The target was an S-protein homolog from Brassicaceae.

Target sequence: MNHLSCILFVMVLCVELGNAKPFAPNRLYFKNSLGPTNDLKIHCTFNKRDLGIFFVKPGNTEEFRFHGTFSLKNIIDCSLYQKPGPHAMIRAFKSSSGAFDHGKRNYWDAREDGIYFTHGKEVPKLEYKWII

Starting nanobody, numbered sequentially along the chain: QLQLVESGGGLVQAGGSMRLSCAASRNFEDYSVGWHRQAPGKQRELVAKIVYILTTYADSVKGRFTISRDNTKNTVYLQMNSLKVEDTAVYYCAARYTTNSPAYWGQGTQVTVSS

Predicted structure:
Amino acid sequence: MNHLSCILFVMVLCVELGNAKPFAPNRLYFKNSLGPTNDLKIHCTFNKRDLGIFFVKPGNTEEFRFHGTFSLKNIIDCSLYQKPGPHAMIRAFKSSSGAFDHGKRNYWDAREDGIYFTHGKEVPKLEYKWII
Amino acid sequence: QLQLVESGGGLVQAGGSMRLSCAASRNFEDYSVGWHRQAPGKQRELVAKIVYILTTYADSVKGRFTISRDNTKNTVYLQMNSLKVEDTAVYYCAARYTTNSPAYWGQGTQVTVSS
């Protein structure tokens, strides 16, 4: 029995029984490393569906948790806004395997020079610059 | 018009667990649903929110509280574990269709955590 067959069986069983998801959720982290008076406003969508607006105070990190869906590629896009002025549009999460992507940790860090991305324990990389 | 009814509150000892329910008068799968709480003398604060598949939590409850949704029962739950005296509050369920829409609120359920 291969790995894919075992995963499919467990997911079917959970759906039939209505139990909790068998896999760890994916997590998105948004850290505000801007100056001490600069709140970070975040507006996200999941596959173009509006997820609402969040605020992250300077020095804080917000954690979003989610499981993938079976029916669509799982894409979370976010607009990040400084108060006042600069903004950026980022691809905060994109799955490669739909609902089989689980337990991923994507770290986004809003810094004065741009938005840094870390996957898991990798070294942070500047991925997006602020649009002024 | 959407009506929300909270239930499951009461008295519990510190370290205990409790599950709150927010039942809707009709399907509200497309709504953003949040649990808020208001302790005596304090402002109402968001505790947990679920929007479609995405959940978020206040720092004070991360790792202890879990929000979940059962669309077949038109109900959102708040599972509260490792309860502390400072969790004592009236807990309110709120639902909002879009970011700019007015929220619908339940009447609240009292949670009292004794030491």
């Amino acid at each position: 029995m291969n790995h894919l067959s075992c995963i499919l069986f467990v997911m079917v069983l959970c759906v039939e029984l209505g139990n909790a998801k068998p896999f760890a959720p994916n997590r998105l982290y948004f850290k505000n490393s801007l100056g001490p008076t600069n709140d970070l406003k975040i507006h996200c969508t999941f596959n173009k569906r509006d997820l609402g607006i969040f605020f992250v105070k300077p020095g804080n990190t917000e954690e979003f948790r989610f499981h993938g869906t079976f029916s669509l590629k799982n894409i979370i896009d976010c607009s990040l806004y400084q108060k006042p002025g600069p903004h950026a549009m980022i691809r905060a999460f994109k799955s490669s395997s739909g609902a089989f992507d689980h337990g991923k940790r994507n770290y986004w860090d809003a810094r004065e020079d741009g938005i840094y991305f870390t996957h898991g324990k990798e070294v942070p990389k500047l991925e997006y610059k602020w649009i002024i | 018009q959407l009506q929300l009814v909270e239930s499951g509150g009461g008295l519990v000892q510190a370290g205990g667990s409790m599950r709150l329910s927010c039942a809707a008068s009709r399907n509200f799968e497309d709504y953003s649903v949040g649990w808020h709480r208001q302790a005596p003398g304090k402002q109402r604060e968001l505790v947990a929110k679920i929007v479609y598949i995405l959940t978020t939590y206040a720092d004070s409850v991360k790792g202890r509280f879990t929000i979940s949704r059962d669309n077949t029962k038109n109900t959102v739950y708040l599972q509260m574990n490792s309860l502390k005296v400072e969790d004592t509050a009236v807990y309110y369920c709120a639902a909002r269709y879009t970011t700019n829409s007015p929220a619908y609120w339940g009447q609240g359920t009292q949670v009292t955590v004794s030491s």

None of these binders was made or assayed, and all structures and binding effects are predictions.

## Design 1: positions 54 and 98

Leu54Val + Thr98Lys gave much higher predicted affinity than the starting nanobody. In the binder's CDR2, Leu54 had rested against target Leu51, Phe54 and Phe64. The shorter valine kept Leu51 and Phe64 but exchanged Phe54 for Phe46 and Phe66, while binder Ile53 lost its contact with target Phe66. Position 98, in CDR3, had no stable target partner as either threonine or lysine. A better fit of valine among these hydrophobic residues is plausible, although neither substitution was assessed alone. This design became the reference, the running best on which subsequent designs were built.

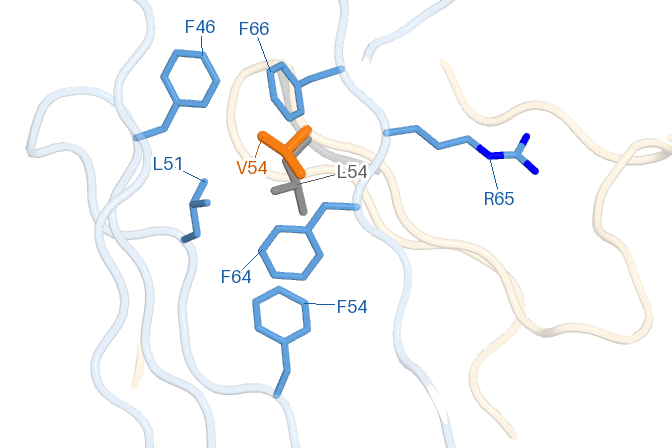
Leu54Val with target Phe46, Leu51, Phe54, Phe64 and Phe66, showing the old side chain in gray, the new one in orange and target residues in blue. Here and below, any dashes link polar atoms that lie close in one sampled model; the discussion ignores those that don't recur across predictions.

## Design 2: position 55

Thr55Ile left predicted affinity essentially unchanged. Both residues formed a backbone-to-backbone hydrogen bond with target Arg65. Isoleucine, which has no hydroxyl, lacked threonine's additional bond to that backbone, suggesting that this bond contributed little. The reference retained Thr55.

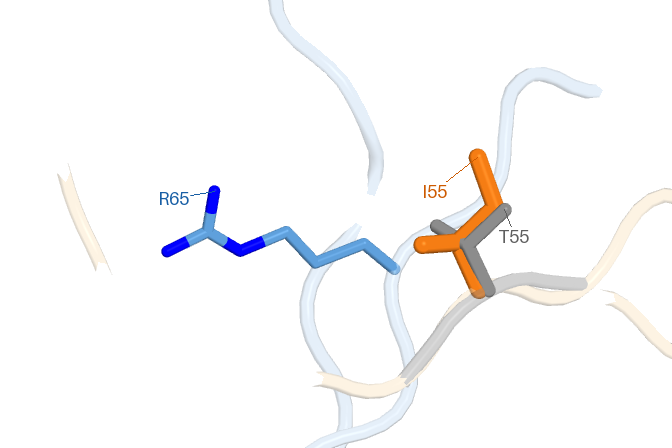
Thr55Ile beside target Arg65.

## Design 3: position 57

The calculation was roughly indifferent to Tyr57Asn. The tyrosine had lain against target Arg65, whereas the smaller asparagine made no persistent target contact. That packing therefore appeared dispensable in this background, and the reference was unchanged.

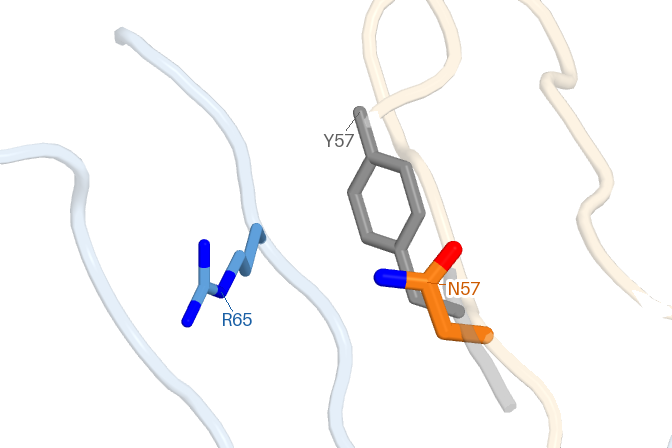
Tyr57Asn with target Arg65.

## Design 4: positions 53 and 54

Ile53Ala + Val54Ile was strongly disfavored by the calculation. In the reference, binder Ile53 touched target Phe46, and Val54 sat among target Phe46, Leu51, Phe64 and Phe66. The variant could not be placed reliably on the target. Loss of hydrophobic surface at position 53, crowding at position 54, or both may have been responsible. Neither substitution was kept.

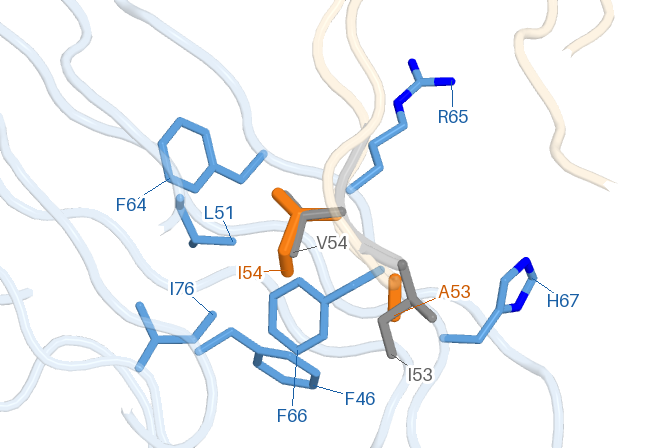
Ile53Ala + Val54Ile with target Phe46, Leu51, Phe64 and Phe66.

## Design 5: positions 51 and 52

The predicted effect of Val51Ala + Tyr52Ile was positive. Alanine preserved valine's contact with target Leu51. Tyr52 had leaned on target Phe46 and Arg49, whereas isoleucine met Arg49 and Leu51. Elsewhere, binder Ile53 regained target Phe66, binder Val54 lost target Phe46, and binder Thr99 gained a hydrogen bond to target His43 and a backbone hydrogen bond to Asp50. The smaller side chains may together have let CDR2 and CDR3 settle more favorably. This design became the reference.

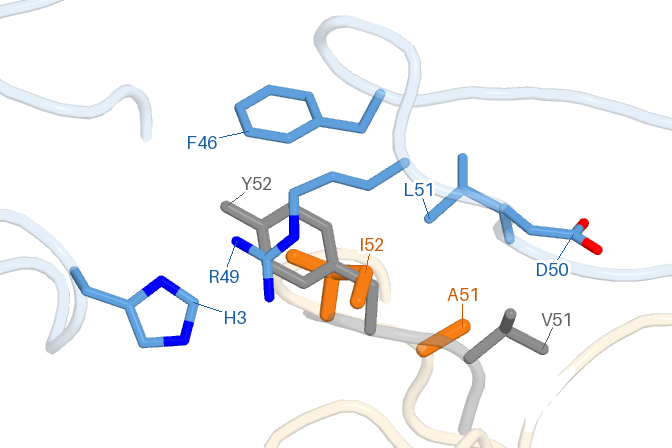
Val51Ala + Tyr52Ile near target Phe46, Arg49, Asp50 and Leu51.

## Design 6: positions 49 and 54

Lys49Ile + Val54Phe lowered predicted affinity sharply. Binder Lys49 had donated a hydrogen bond to the backbone of target Ile53 and lain alongside target Phe54, while Val54 contacted target Leu51, Phe64 and Phe66. No dependable binding arrangement emerged for the variant. An isoleucine side chain cannot supply that bond, and phenylalanine may have been too large for valine's place, but the effects could not be separated. The pair was not carried forward.

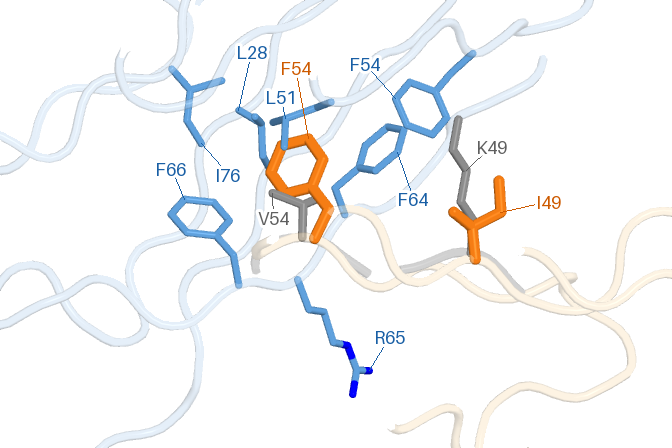
Lys49Ile + Val54Phe with target Leu51, Phe54, Phe64 and Phe66.

## Design 7: position 56

Thr56Lys had a large negative predicted effect. The threonine had fitted against target Phe54, Glu62 and Phe64 and hydrogen-bonded to Glu62. Lysine kept these neighbors and formed a salt bridge with Glu62, while binder Tyr57 lost contact with target Arg65. The contacts did not readily explain so large a decline, although confining a long, charged side chain beside aromatic rings may have cost more than the salt bridge returned. The reference kept Thr56.

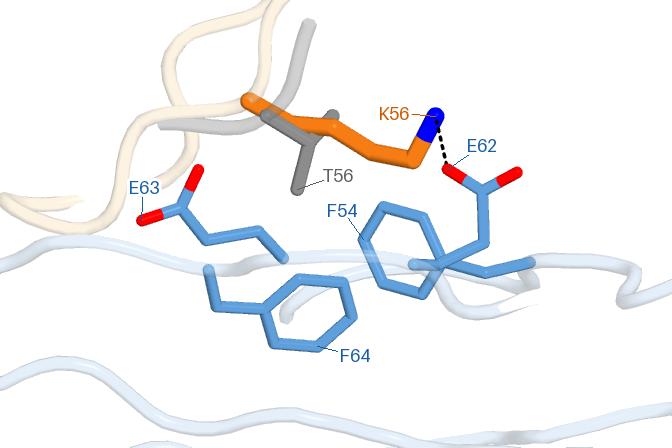
Thr56Lys among target Phe54, Glu62, Glu63 and Phe64.

## Design 8: position 49

With Lys49Phe, predicted affinity was much lower, and the substitution was not retained. The modelled complex was too uncertain for new contacts to be assigned. Phenylalanine could in principle pack against target Phe54, but it has no side-chain donor for the backbone of target Ile53. The missing bond or the rigid bulk of the ring may account for the result.

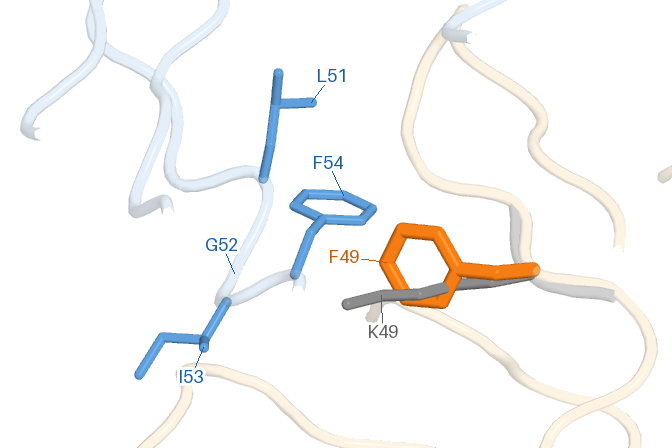
Lys49Phe overlaid on the reference pose, with target Leu51, Gly52, Ile53 and Phe54.

## Design 9: positions 55 and 57

The calculation disfavored Thr55Trp + Tyr57Trp. Trp55 kept the main-chain hydrogen bond with target Arg65, gave up threonine's additional bond, and spread across target Pro25, Arg65, Phe66 and His67. Trp57 lay against Arg65, as tyrosine had. The broader contact offered no explanation for the decline, and this design alone could not assign it to either substitution. The reference was unchanged.

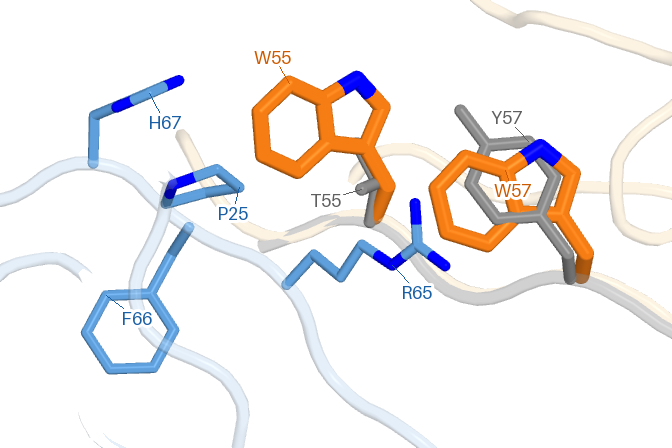
Thr55Trp + Tyr57Trp with target Pro25, Arg65, Phe66 and His67.

## Design 10: positions 51 and 52

For Ala51Val + Ile52Glu, the predicted effect was strongly negative. Binder Ala51 and Ile52 had both touched target Leu51, with Ile52 also reaching Arg49, but the variant had no well-defined placement. Although glutamate might pair with Arg49, it would also bring a charge next to the nonpolar Leu51. This seemed the likelier cause, since Val51 had been accommodated in earlier designs, but it was not isolated. Neither substitution was adopted.

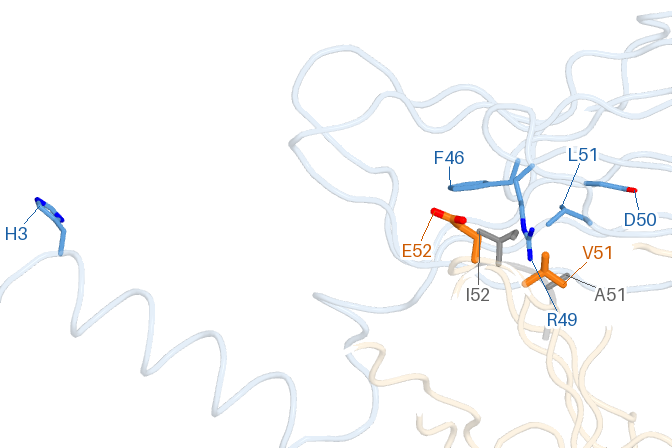
Ala51Val + Ile52Glu near target Phe46, Arg49, Asp50 and Leu51.

## Design 11: positions 49 and 56

Lys49Arg + Thr56His gave far lower predicted affinity and was not kept. Local contacts were conserved: binder Arg49 still bonded to the backbone of target Ile53 and touched Phe54, and His56 retained threonine's packing and its hydrogen bond to target Glu62. However, binder Asp59 came close to the like-charged Glu62, the salt bridge from binder Lys62 to target Glu63 disappeared, and binder Tyr57 left target Arg65. The larger side chains may have displaced this edge of the interface into a poorer electrostatic match.

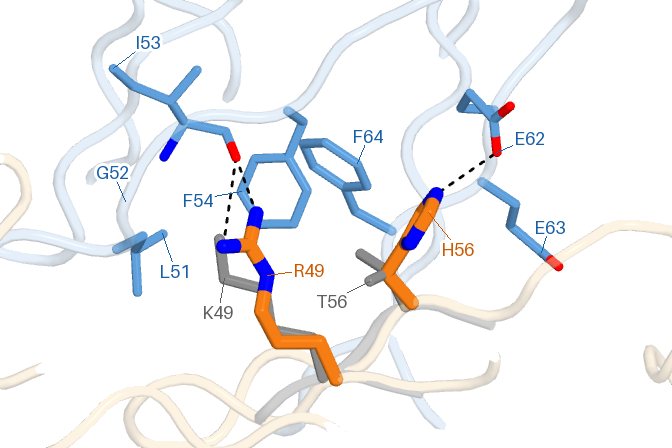
Lys49Arg + Thr56His with target Ile53, Phe54, Glu62, Glu63 and Phe64.

## Design 12: position 56

Thr56Ile was disfavored by the calculation. Isoleucine stayed against target Phe54 and Phe64 but lost both the packing and the hydrogen bond with Glu62. Binder Tyr57 again parted from target Arg65, while binder Lys98 gained contact with target Asp50. Together with the lysine and histidine variants, this suggested that position 56 suited a side chain both small and polar. Threonine remained in the reference.

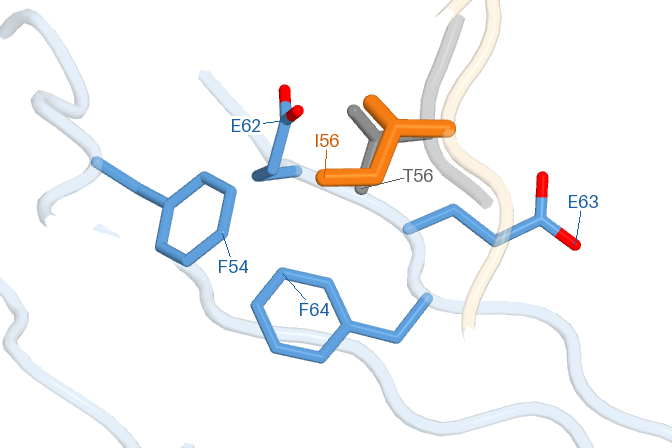
Thr56Ile among target Phe54, Glu62, Glu63 and Phe64.

## Design 13: positions 57 and 99

Predicted affinity fell steeply with Tyr57Arg + Thr99Ile, and the reference stood. No trustworthy complex was obtained. Binder Thr99 had hydrogen-bonded to target His43 and Asp50 and nestled against His43 and Ile53, and isoleucine lacks its hydroxyl. Arginine at position 57 could also have placed a positive charge beside target Arg65, where tyrosine had packed. Either change might explain the loss.

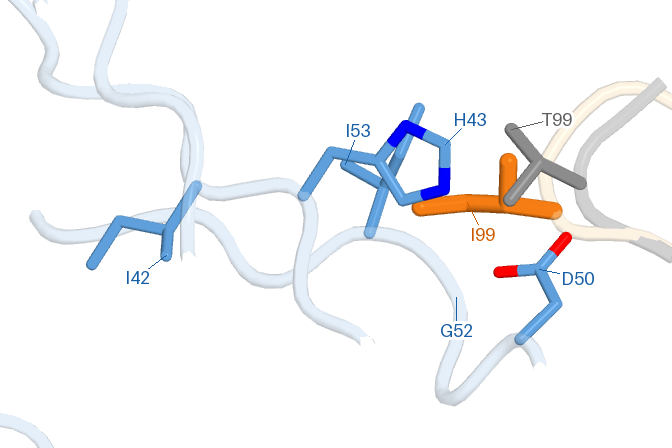
Thr99Ile overlaid on the reference pose, with target His43, Asp50 and Ile53.

## Design 14: position 49

The calculation strongly disfavored Lys49Val, which was not carried forward. The binder's position on the target became uncertain, as it had whenever residue 49 was nonpolar. Because a small replacement fared as poorly as phenylalanine, bulk alone was an unlikely cause. Lysine's reach along target Phe54 and its bond to the backbone of target Ile53 probably mattered.

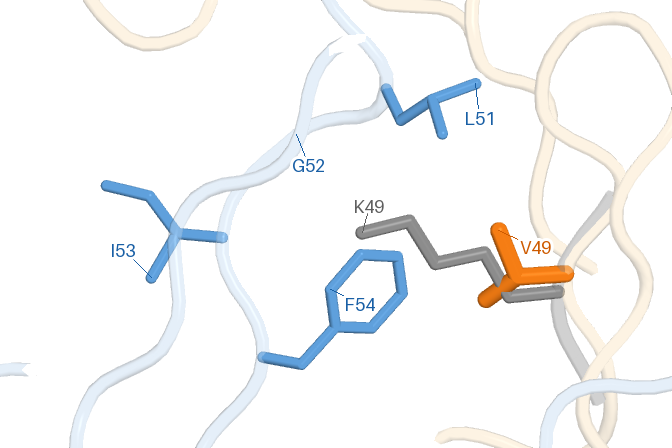
Lys49Val with target Leu51, Gly52, Ile53 and Phe54.

## Design 15: position 55

Thr55Trp on its own raised predicted affinity, and this design became the reference. Tryptophan preserved the main-chain pairing with target Arg65 and covered Pro25, Arg65, Phe66 and His67. Its broad ring presumably more than repaid the loss of threonine's extra hydrogen bond, providing packing that isoleucine had not. Design 9 differed from this one only by Tyr57Trp, which identified that substitution as unfavorable alongside Trp55.

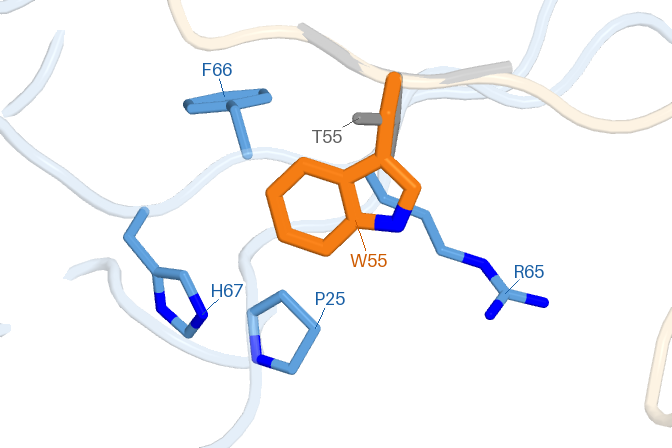
Thr55Trp with target Pro25, Arg65, Phe66 and His67.

## Design 16: position 32

The predicted effect of Ser32Trp was large and negative. This CDR1 serine had only grazed target Leu51, whereas tryptophan pressed against target Gly52. Binder Lys49 lost its hydrogen bond to the backbone of target Ile53, and binder Thr56 no longer packed against target Glu62. The bulky ring may have wedged the surfaces apart at the expense of existing interactions. Ser32 was retained.

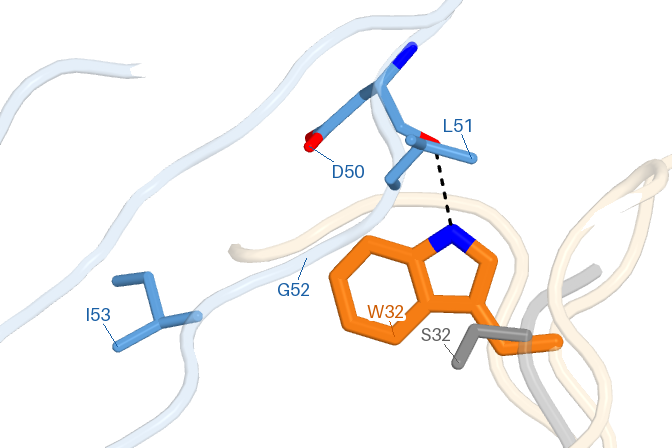
Ser32Trp beside target Asp50, Leu51, Gly52 and Ile53.

## Final design and predicted preferences

Design 15 ranked highest in the series, with much higher predicted affinity than the starting nanobody, although its interface was modelled with only moderate confidence. It carried Val51Ala + Tyr52Ile + Leu54Val + Thr55Trp + Thr98Lys.

Final sequence: QLQLVESGGGLVQAGGSMRLSCAASRNFEDYSVGWHRQAPGKQRELVAKIAIIVWTYADSVKGRFTISRDNTKNTVYLQMNSLKVEDTAVYYCAARYKTNSPAYWGQGTQVTVSS

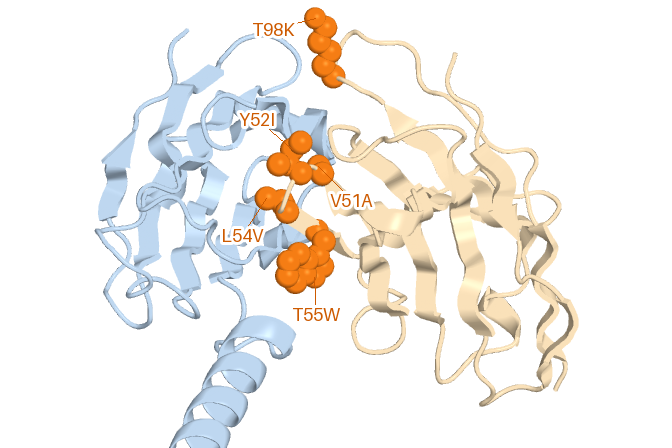
The final complex, with the target in pale blue, the binder in pale orange and side chains that differ from the start as orange spheres.

The predictions favored a binder whose CDR2 covered the hydrophobic strand residues Phe46, Leu51, Phe64 and Phe66 of the target with compact aliphatic side chains. Binder Ala51, Ile52, Ile53 and Val54 filled this role, though all were varied only in paired substitutions. At position 55, the calculation preferred a large aromatic residue that reached target Pro25 and His67 while keeping the backbone bond to Arg65.

Around this core, the favored residues were lysine at binder position 49, donating a hydrogen bond to the target backbone, and a small polar threonine at 56, fitting against target Phe54, Glu62 and Phe64. The final model also held hydrogen bonds from binder Thr99 to target His43 and Asp50, and salt bridges from binder Asp30 and Lys62 to target Arg49 and Glu63, respectively, none of them probed individually.

The calculation argued against nonpolar residues at binder position 49, larger residues at 56, and tryptophan at 32 or, alongside Trp55, at 57. Paired substitutions also cautioned, less directly, against a negative charge at 52, truncation at 53, extra bulk at 54 and loss of the hydroxyl at 99.